Minibinder variants against a YbgC/YbaW family acyl-CoA thioester hydrolase

The target is an Arthrobacter acyl-CoA thioester hydrolase of the YbgC/YbaW family.

Target sequence: MDQPVNVVHSRKLRVALGDVDAARVIYFPAVFRWHEYNFSEWLALRYKPLSELLASGFGLPVVNCSATYTTSIRQDDVVRLDSWVADVGESSFTFGTSVLSGDDTASTVETRHVWVKIAHDGTFASAGLPPELRGEMAG

Starting binder sequence: GNFVVIDPDDEFTLEDYLVFLEESAKASAYFHEEYGHTDKPVNINIFFAVSPDGPGYVLEAREDEDGTIVIDVFALKKS

The predicted pose of the binder on its target:
């Protein structure tokens, strides 16, 4: 039996005026920004803040992403952002966020992250995911 | 096109990454202008690639069998 997707981080937010266009419908980039909030918060709470990783010579660059926009989200809607991890490889994983408005999944965002060591010359080279970080990916 | 999509094992630099992010943002602003108010579902896929014609972006939009607008964005750095 397939396991359901395990949510690793969840938060609610109220859609602000700055998130919507003149017709009061969400800007596409706002959803990416909300995804980034969940990713950054999850990483900081469960492992280490990204700024600390960068200072230590590591990073989690995105190498591709996708998003879906199915149902309109409007100013003052209260949405739930449920994030999950999938497709965990040796050096990479997918972080996803579902934006829920009531019972509907209004939007999703997925980013593929690679754990890299940053060489002195600035070159990113993939490396194996730290065991402690991998341990947080099951929920 | 004359670009090659990078994969997770390809080496690139922080400078390259910042170019990819900038070009992705430009493409996303364009697509919001074109598709932000459609009644159709929208699916956006963003890839990073190298091209002798970079920096820049290439985008391809189509409608699939289900009526979903599918947008593939290729954010380019110079090879």
């Amino acid at each position: 039996m397939d396991q359901p997707v395990n949510v690793v981080h969840s938060r609610k937010l109220r859609v602000a005026l700055g998130d919507v266009d003149a017709a009061r419908v969400i800007y596409f980039p706002a959803v990416f920004r909300w995804h980034e909030y969940n990713f950054s918060e999850w990483l900081a709470l469960r492992y280490k803040p990204l700024s600390e990783l960068l200072a230590s010579g590591f990073g989690l660059p995105v190498v591709n992403c996708s998003a879906t926009y199915t149902t309109s989200i409007r100013q003052d809607d209260v949405v739930r952002l449920d994030s999950w991890v999938a497709d965990v490889g040796e050096s990479s994983f997918t972080f996803g966020t579902s934006v829920l408005s009531g019972d509907d999944t209004a939007s999703t965002v997925e980013t593929r992250h690679v754990w890299v060591k940053i060489a002195h010359d600035g070159t990113f080279a993939s490396a194996g995911l730290p065991p402690e970080l991998r341990g947080e990916m099951a929920g | 096109g004359n670009f090659v999509v990078i994969d997770p094992d390809d080496e690139f630099t922080l400078e390259d990454y910042l170019v990819f992010l900038e070009e992705s943002a430009k493409a996303s602003a364009y697509f919001h202008e074109e598709y932000g108010h459609t009644d159709k579902p929208v699916n956006i896929n963003i890839f990073f690639a190298v091209s002798p014609d970079g920096p820049g972006y290439v985008l391809e939009a189509r409608e699939d069998e289900d009526g979903t607008i599918v947008i593939d964005v290729f954010a380019l750095k110079k090879s």

All structures and binding outcomes here are computed predictions rather than measurements.

1. The first round tests F31I in the binder's first helix, where F31 only grazes target F28. The mutation is predicted to be advantageous, and the variant becomes the incumbent, the design on which the next round builds. I31 packs against target F28, suggesting that a compact, branched side chain fits beside this ring better than another aromatic.

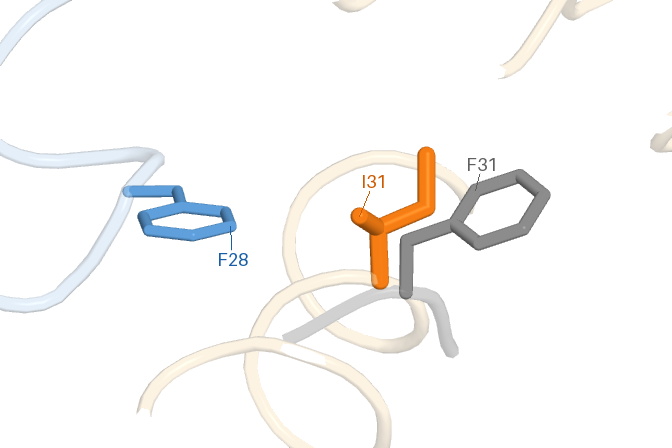
Binder mutation F31I beside target F28, with the old side chain gray, the new one orange and the target blue. Each close-up shows one of several predicted models, with close polar atoms joined by dashes; the text goes by what most predictions agree on, which may be fewer bonds.

2. H32E is paired with N45F. Binder H32 packs against target Y27 and F28 and hydrogen-bonds to D21 and the F28 backbone, while N45, in the binder's first strand, brushes target C65 and S66. The pair is predicted to be damaging and is dropped. The binder shifts, F45 meets target S66, and E32 makes only a backbone hydrogen bond to target R24. A carboxylate may be unwelcome near the target's acidic D21.

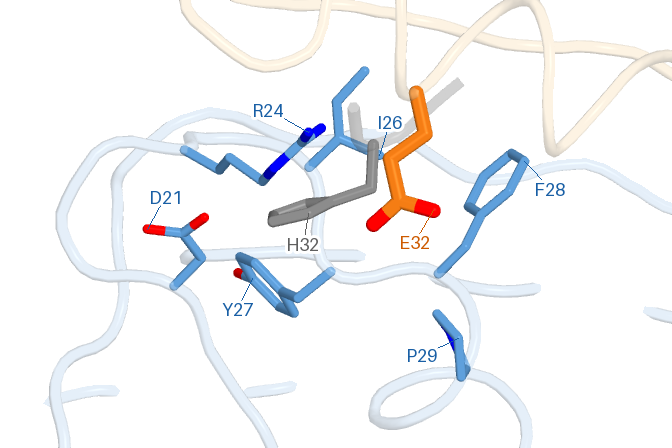
H32E with target D21, R24, Y27 and F28.

3. Next come Y17F and N45L. Helical binder residue Y17 lies against target P61, V62 and F124 and hydrogen-bonds to the V62 backbone; N45 skims target C65 and S66. The combination is predicted to be severely damaging, and no reliable binding pose emerges. Loss of the tyrosine hydroxyl is a plausible cause, though N45L could contribute.

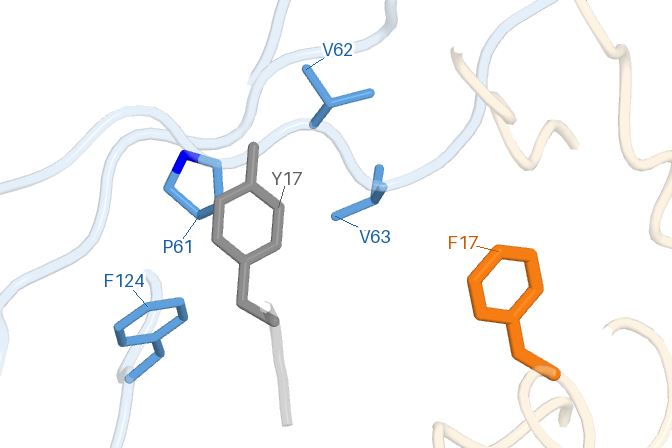
Y17F overlaid on the incumbent's pose, with target P61, V62, V63 and F124.

4. This round combines L14F and I44R. Binder L14 touches target F124 and shares a backbone hydrogen bond with G122. Binder I44 packs against target F28 and Y69 and pairs with the A67 backbone. Predicted to be severely damaging, the mutations leave the binder without a dependable placement. Burying arginine's charge against aromatic rings may be costly, but its effect cannot be separated from that of L14F.

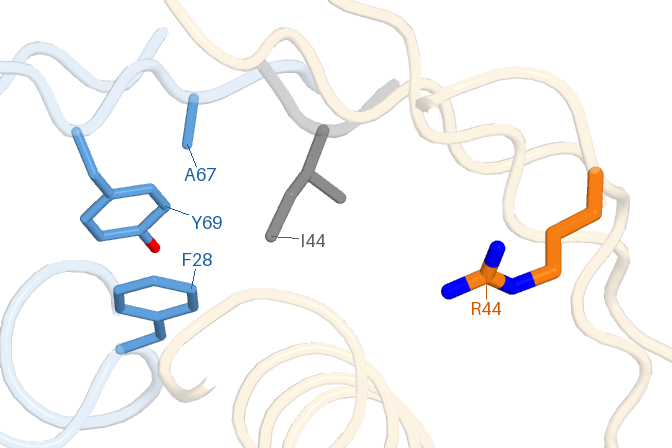
I44R overlaid on the incumbent's pose, with target F28, A67 and Y69.

5. S28L and G36A enter together. In the binder, helix residue S28 contacts target F32, and loop residue G36 scarcely reaches target V25 and F28. This pair is predicted to be advantageous and is carried forward. L28 covers target P29 and F32, and A36 meets target F28, although binder V42 loses its packing with target Y69. Added nonpolar surface over this hydrophobic patch probably explains the gain.

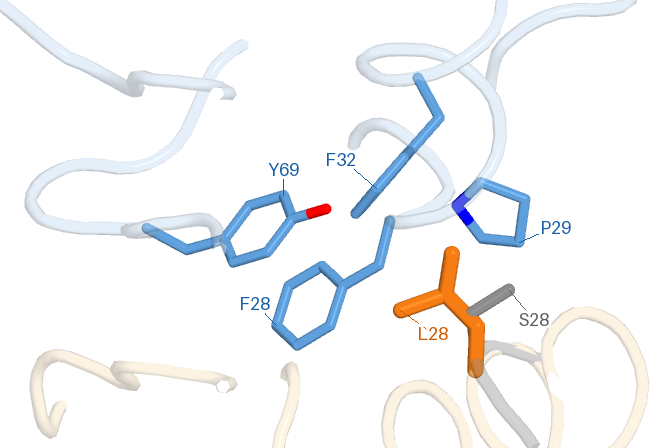
S28L with target F28, P29, F32 and Y69.

6. Y17W and H32W replace the binder tyrosine at target P61, V62 and F124 and the histidine at target D21, Y27 and F28. The result is predicted to be severely damaging. W17 keeps the hydrogen bond to target V62 but stops packing against it. W32 lies on target F28, P29 and F32 without histidine's hydrogen bonds. Binder L28 and I31 also lose packing, so the larger rings may crowd their neighbors.

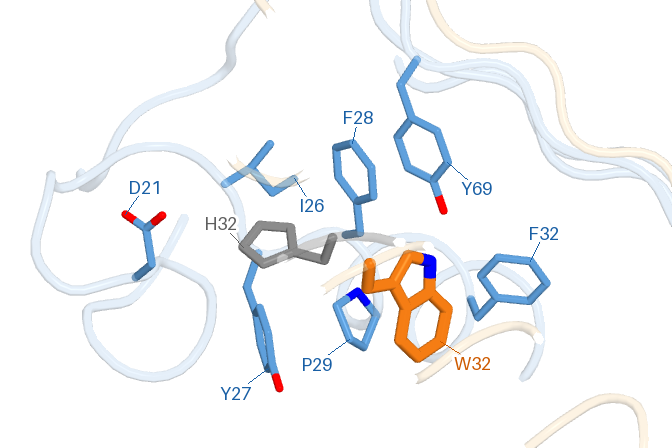
H32W with target D21, Y27, F28, P29 and F32.

7. The mutations are E11G and N45W. Binder loop residue E11 has no stable target contact in the incumbent, and N45 lightly touches target C65 and S66. The pair is predicted to be tolerated, with no clear gain, so the incumbent stays. G11 grazes target F124 and W45 rests on target S66. Position 45 apparently has room for a large side chain.

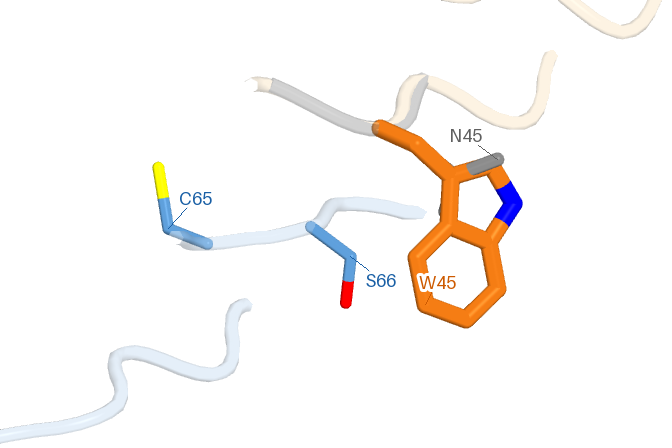
N45W with target C65 and S66.

8. V4P and D7G alter the binder's N-terminal loop, where neither original residue holds a steady contact with the target. Together they are predicted to be advantageous, and both join the incumbent. P4 still makes no lasting contact and G7 only brushes target V63, but binder P8 gains packing with target S92 and V114, and binder E11 with target A125. Altered backbone preferences may help the loop settle, though neither mutation is tested alone.

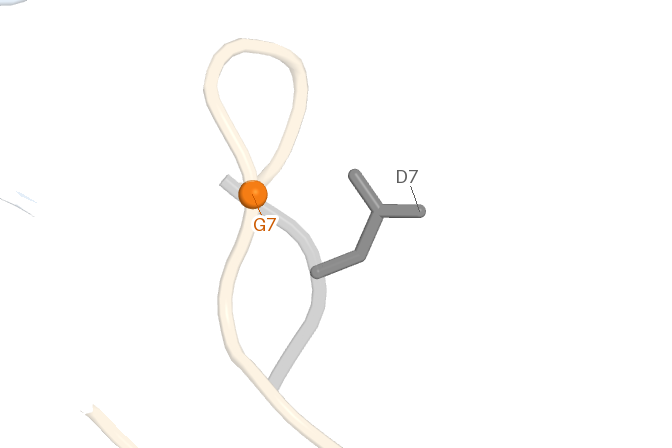
D7G in the binder, with no target residue near enough to draw.

9. T13Q changes a binder loop residue in faint contact with target G122, T123 and F124. It is predicted to be tolerated but neutral, and is not kept. Q13 hydrogen-bonds to target T123 while binder P8 loses its packing with target V114, so the effects may cancel.

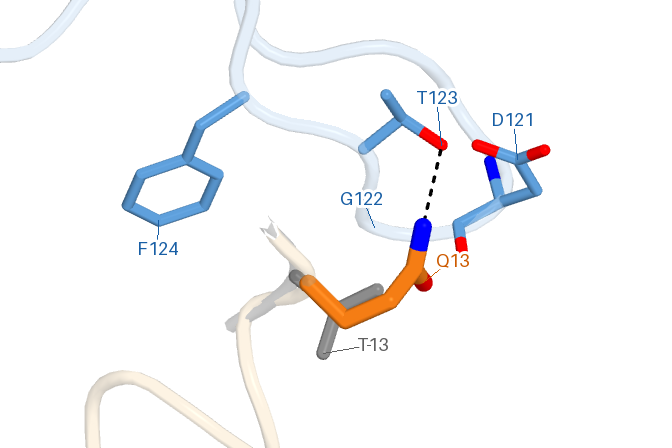
T13Q with target D121, G122, T123 and F124.

10. H32Y accompanies N45S. Binder H32 hydrogen-bonds to target D21 and the F28 backbone, whereas N45 just reaches target C65 and S66. The change is predicted to be damaging. S45 remains marginal, and Y32 keeps the bond to target D21 and the aromatic packing but lacks the backbone bond. Binder L28 and V42 also lose packing. Tyrosine seems an incomplete substitute for histidine's size and bonding geometry.

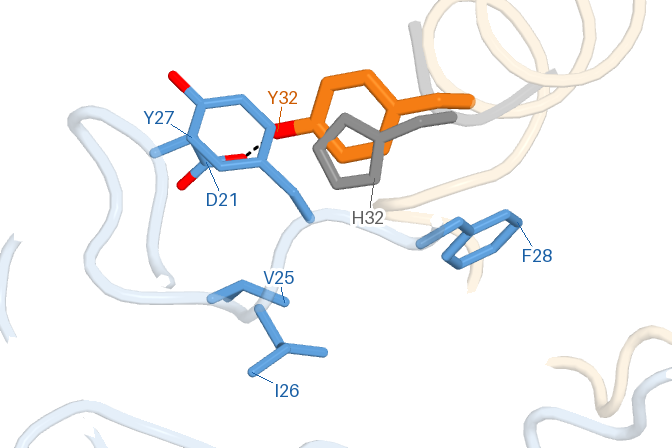
H32Y with target D21, V25, I26, Y27 and F28.

11. I6K and I44Y are tested together. Binder I6 skims target V63 from the loop, and I44 sits against target F28 and Y69. They are predicted to be severely damaging, and the complex has no trustworthy pose. Tyrosine may be too bulky for the space isoleucine fills, although the new lysine could share responsibility.

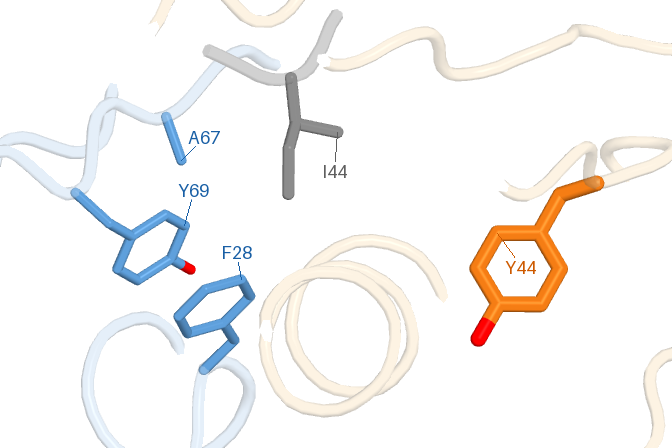
I44Y overlaid on the incumbent's pose, with target F28, A67 and Y69.

12. A36G removes the binder methyl group that rests on target F28. This reversion is predicted to be tolerated, making little difference, and the incumbent retains A36. G36 only grazes target V25 and F28, and binder L28 and V42 lose some packing. Since the methyl appears dispensable, S28L probably supplies most of the benefit in round 5.

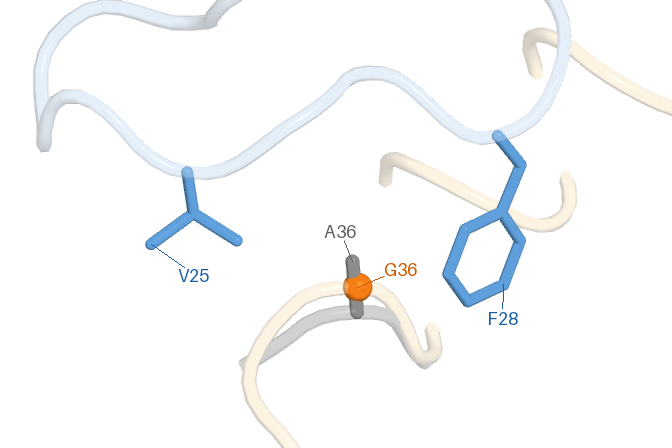
A36G with target V25 and F28.

13. V42T and F47A both fall in the binder's first strand. V42 packs against target F28 and Y69 and pairs with the Y69 backbone; F47 has only glancing contact with target V63 and N64. The pair is predicted to be severely damaging. The binder moves, and neither new residue keeps a steady target contact. Threonine's hydroxyl may suit the aromatic patch poorly, or removing F47 may weaken the binder's own fold.

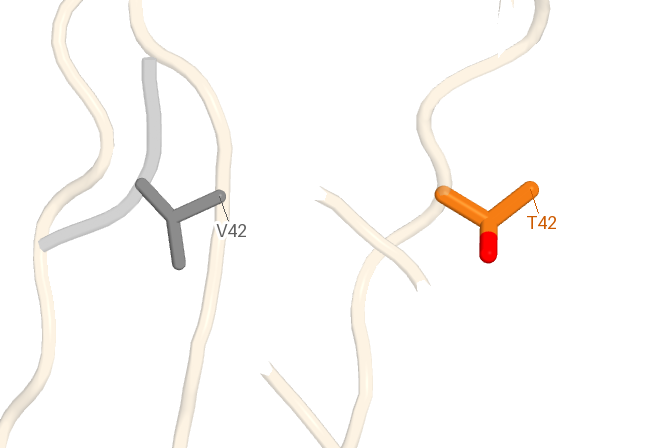
V42T with the incumbent overlaid on the variant's pose and no target residue near enough to draw.

14. L28E is combined with F48Y. Binder L28 spans target F28, P29 and F32, while F48 packs against target V63 and pairs with its backbone. These mutations are predicted to be damaging. E28 retains only target F32, and Y48 touches target V62 and V63 without the backbone bond. Either a charge on the hydrophobic patch or looser strand pairing could account for the decline.

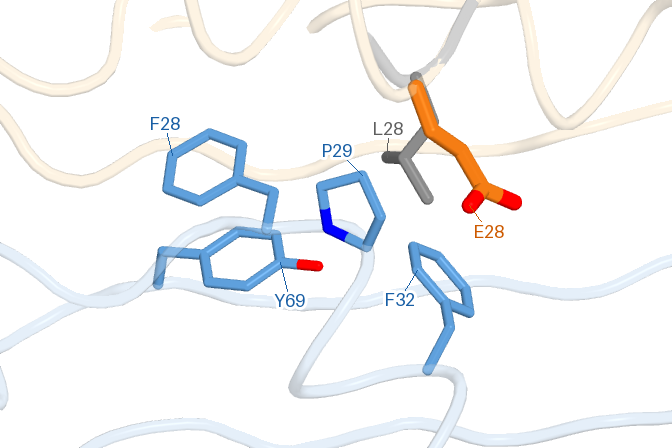
L28E with target F28, P29, F32 and Y69.

15. G1H and A29D change the binder's first residue, which has no stable target contact, and a helix residue that brushes target P29. The variant is predicted to be tolerated, about level with the incumbent, and is not adopted. H1 and D29 stay similarly peripheral, which may explain the result, although binder L28 loses packing with target F28 and P29.

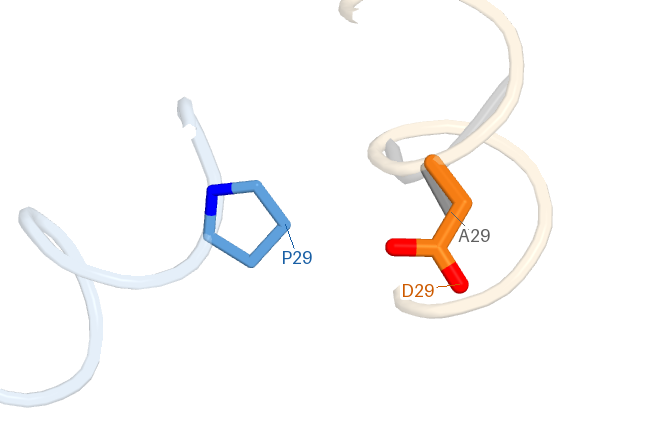
A29D with target P29.

16. Y17I and I44Y exchange side-chain types between the binder site facing target P61, V62 and F124 and the one facing target F28 and Y69. The exchange is predicted to be severely damaging and yields no reliable pose. Isoleucine cannot supply tyrosine's side-chain hydrogen bond, and the similar result in round 11 adds suspicion of I44Y without isolating it.

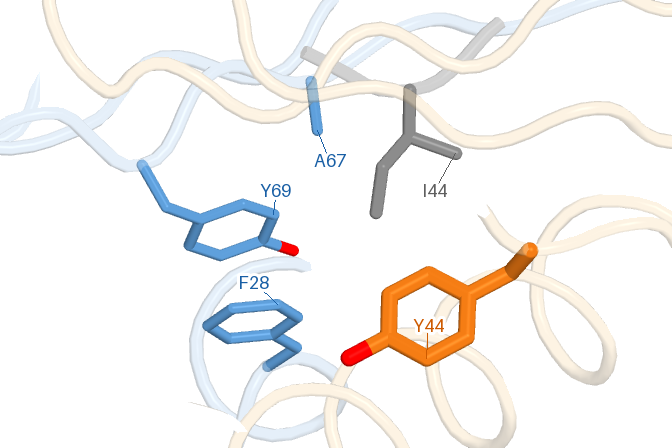
I44Y placed on the incumbent's pose, beside target F28, A67 and Y69.

17. This round introduces Y17Q and I46R. Binder Y17 sets its ring against target P61, V62 and F124, and I46 both packs against target C65 and pairs with its backbone. The combination is predicted to be severely damaging. With no dependable pose, new contacts cannot be assigned, but flexible polar side chains plausibly replace the nonpolar packing poorly at either site.

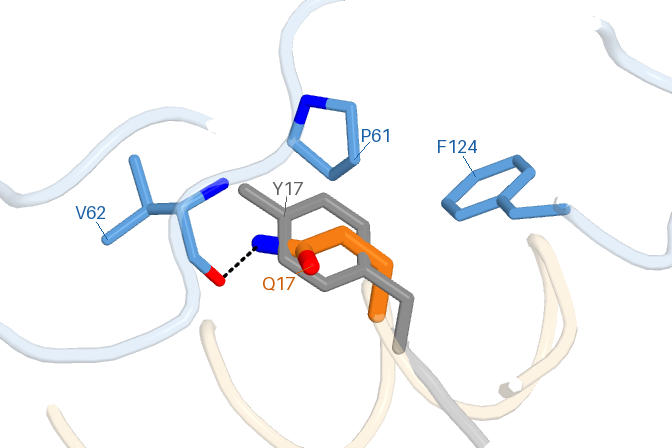
Y17Q with target P61, V62 and F124.

18. I31Y alone replaces the binder isoleucine that packs against target F28. It is predicted to be severely damaging. Y31 hardly reaches that ring, binder L28 loses its packing there too, and binder N43 loses packing with target T68. As with the original phenylalanine, an aromatic side chain seems the wrong shape for this position.

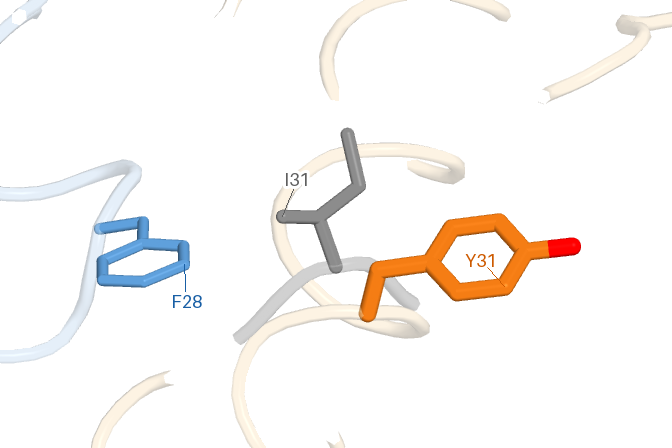
I31Y with target F28.

The best design is the incumbent from round 8, which carries V4P, D7G, S28L, F31I and G36A and is predicted to be far better than the start.

Final binder sequence: GNFPVIGPDDEFTLEDYLVFLEESAKALAYIHEEYAHTDKPVNINIFFAVSPDGPGYVLEAREDEDGTIVIDVFALKKS

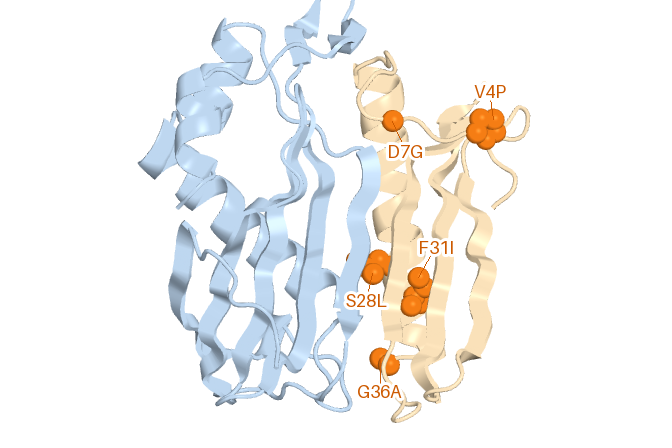
The final complex, with the target pale blue, the binder pale orange and the side chains that differ from the start as orange spheres.

The predictions favor a binder strand whose V42, I44, I46 and F48 pair with the backbone of target Y69, A67, C65 and V63, respectively, and add nonpolar packing. Around target F28, P29 and F32, they favor aliphatic side chains, with leucine at binder position 28 and isoleucine at 31. Binder H32 adds hydrogen bonds to target D21 and the F28 backbone, a combination none of its replacements reproduces, and binder H37 also bonds to that aspartate.

At the other end of the interface, the favored design keeps binder Y17 against target P61, V62 and F124, with a hydrogen bond to the V62 backbone. Binder F12 and L14 pack against target F124, and the N-terminal loop does better with P4 and G7 together. Binder positions 1, 11, 13, 29, 36 and 45 each accept at least one substitution with little predicted effect.

The clearest thing to avoid is an aromatic at binder position 31. The predictions also disfavor replacing binder Y17 or H32, adding charge at 28, 44 or 46, putting tyrosine at 44, and combining V42T with F47A, although these cautions all rest on paired mutations.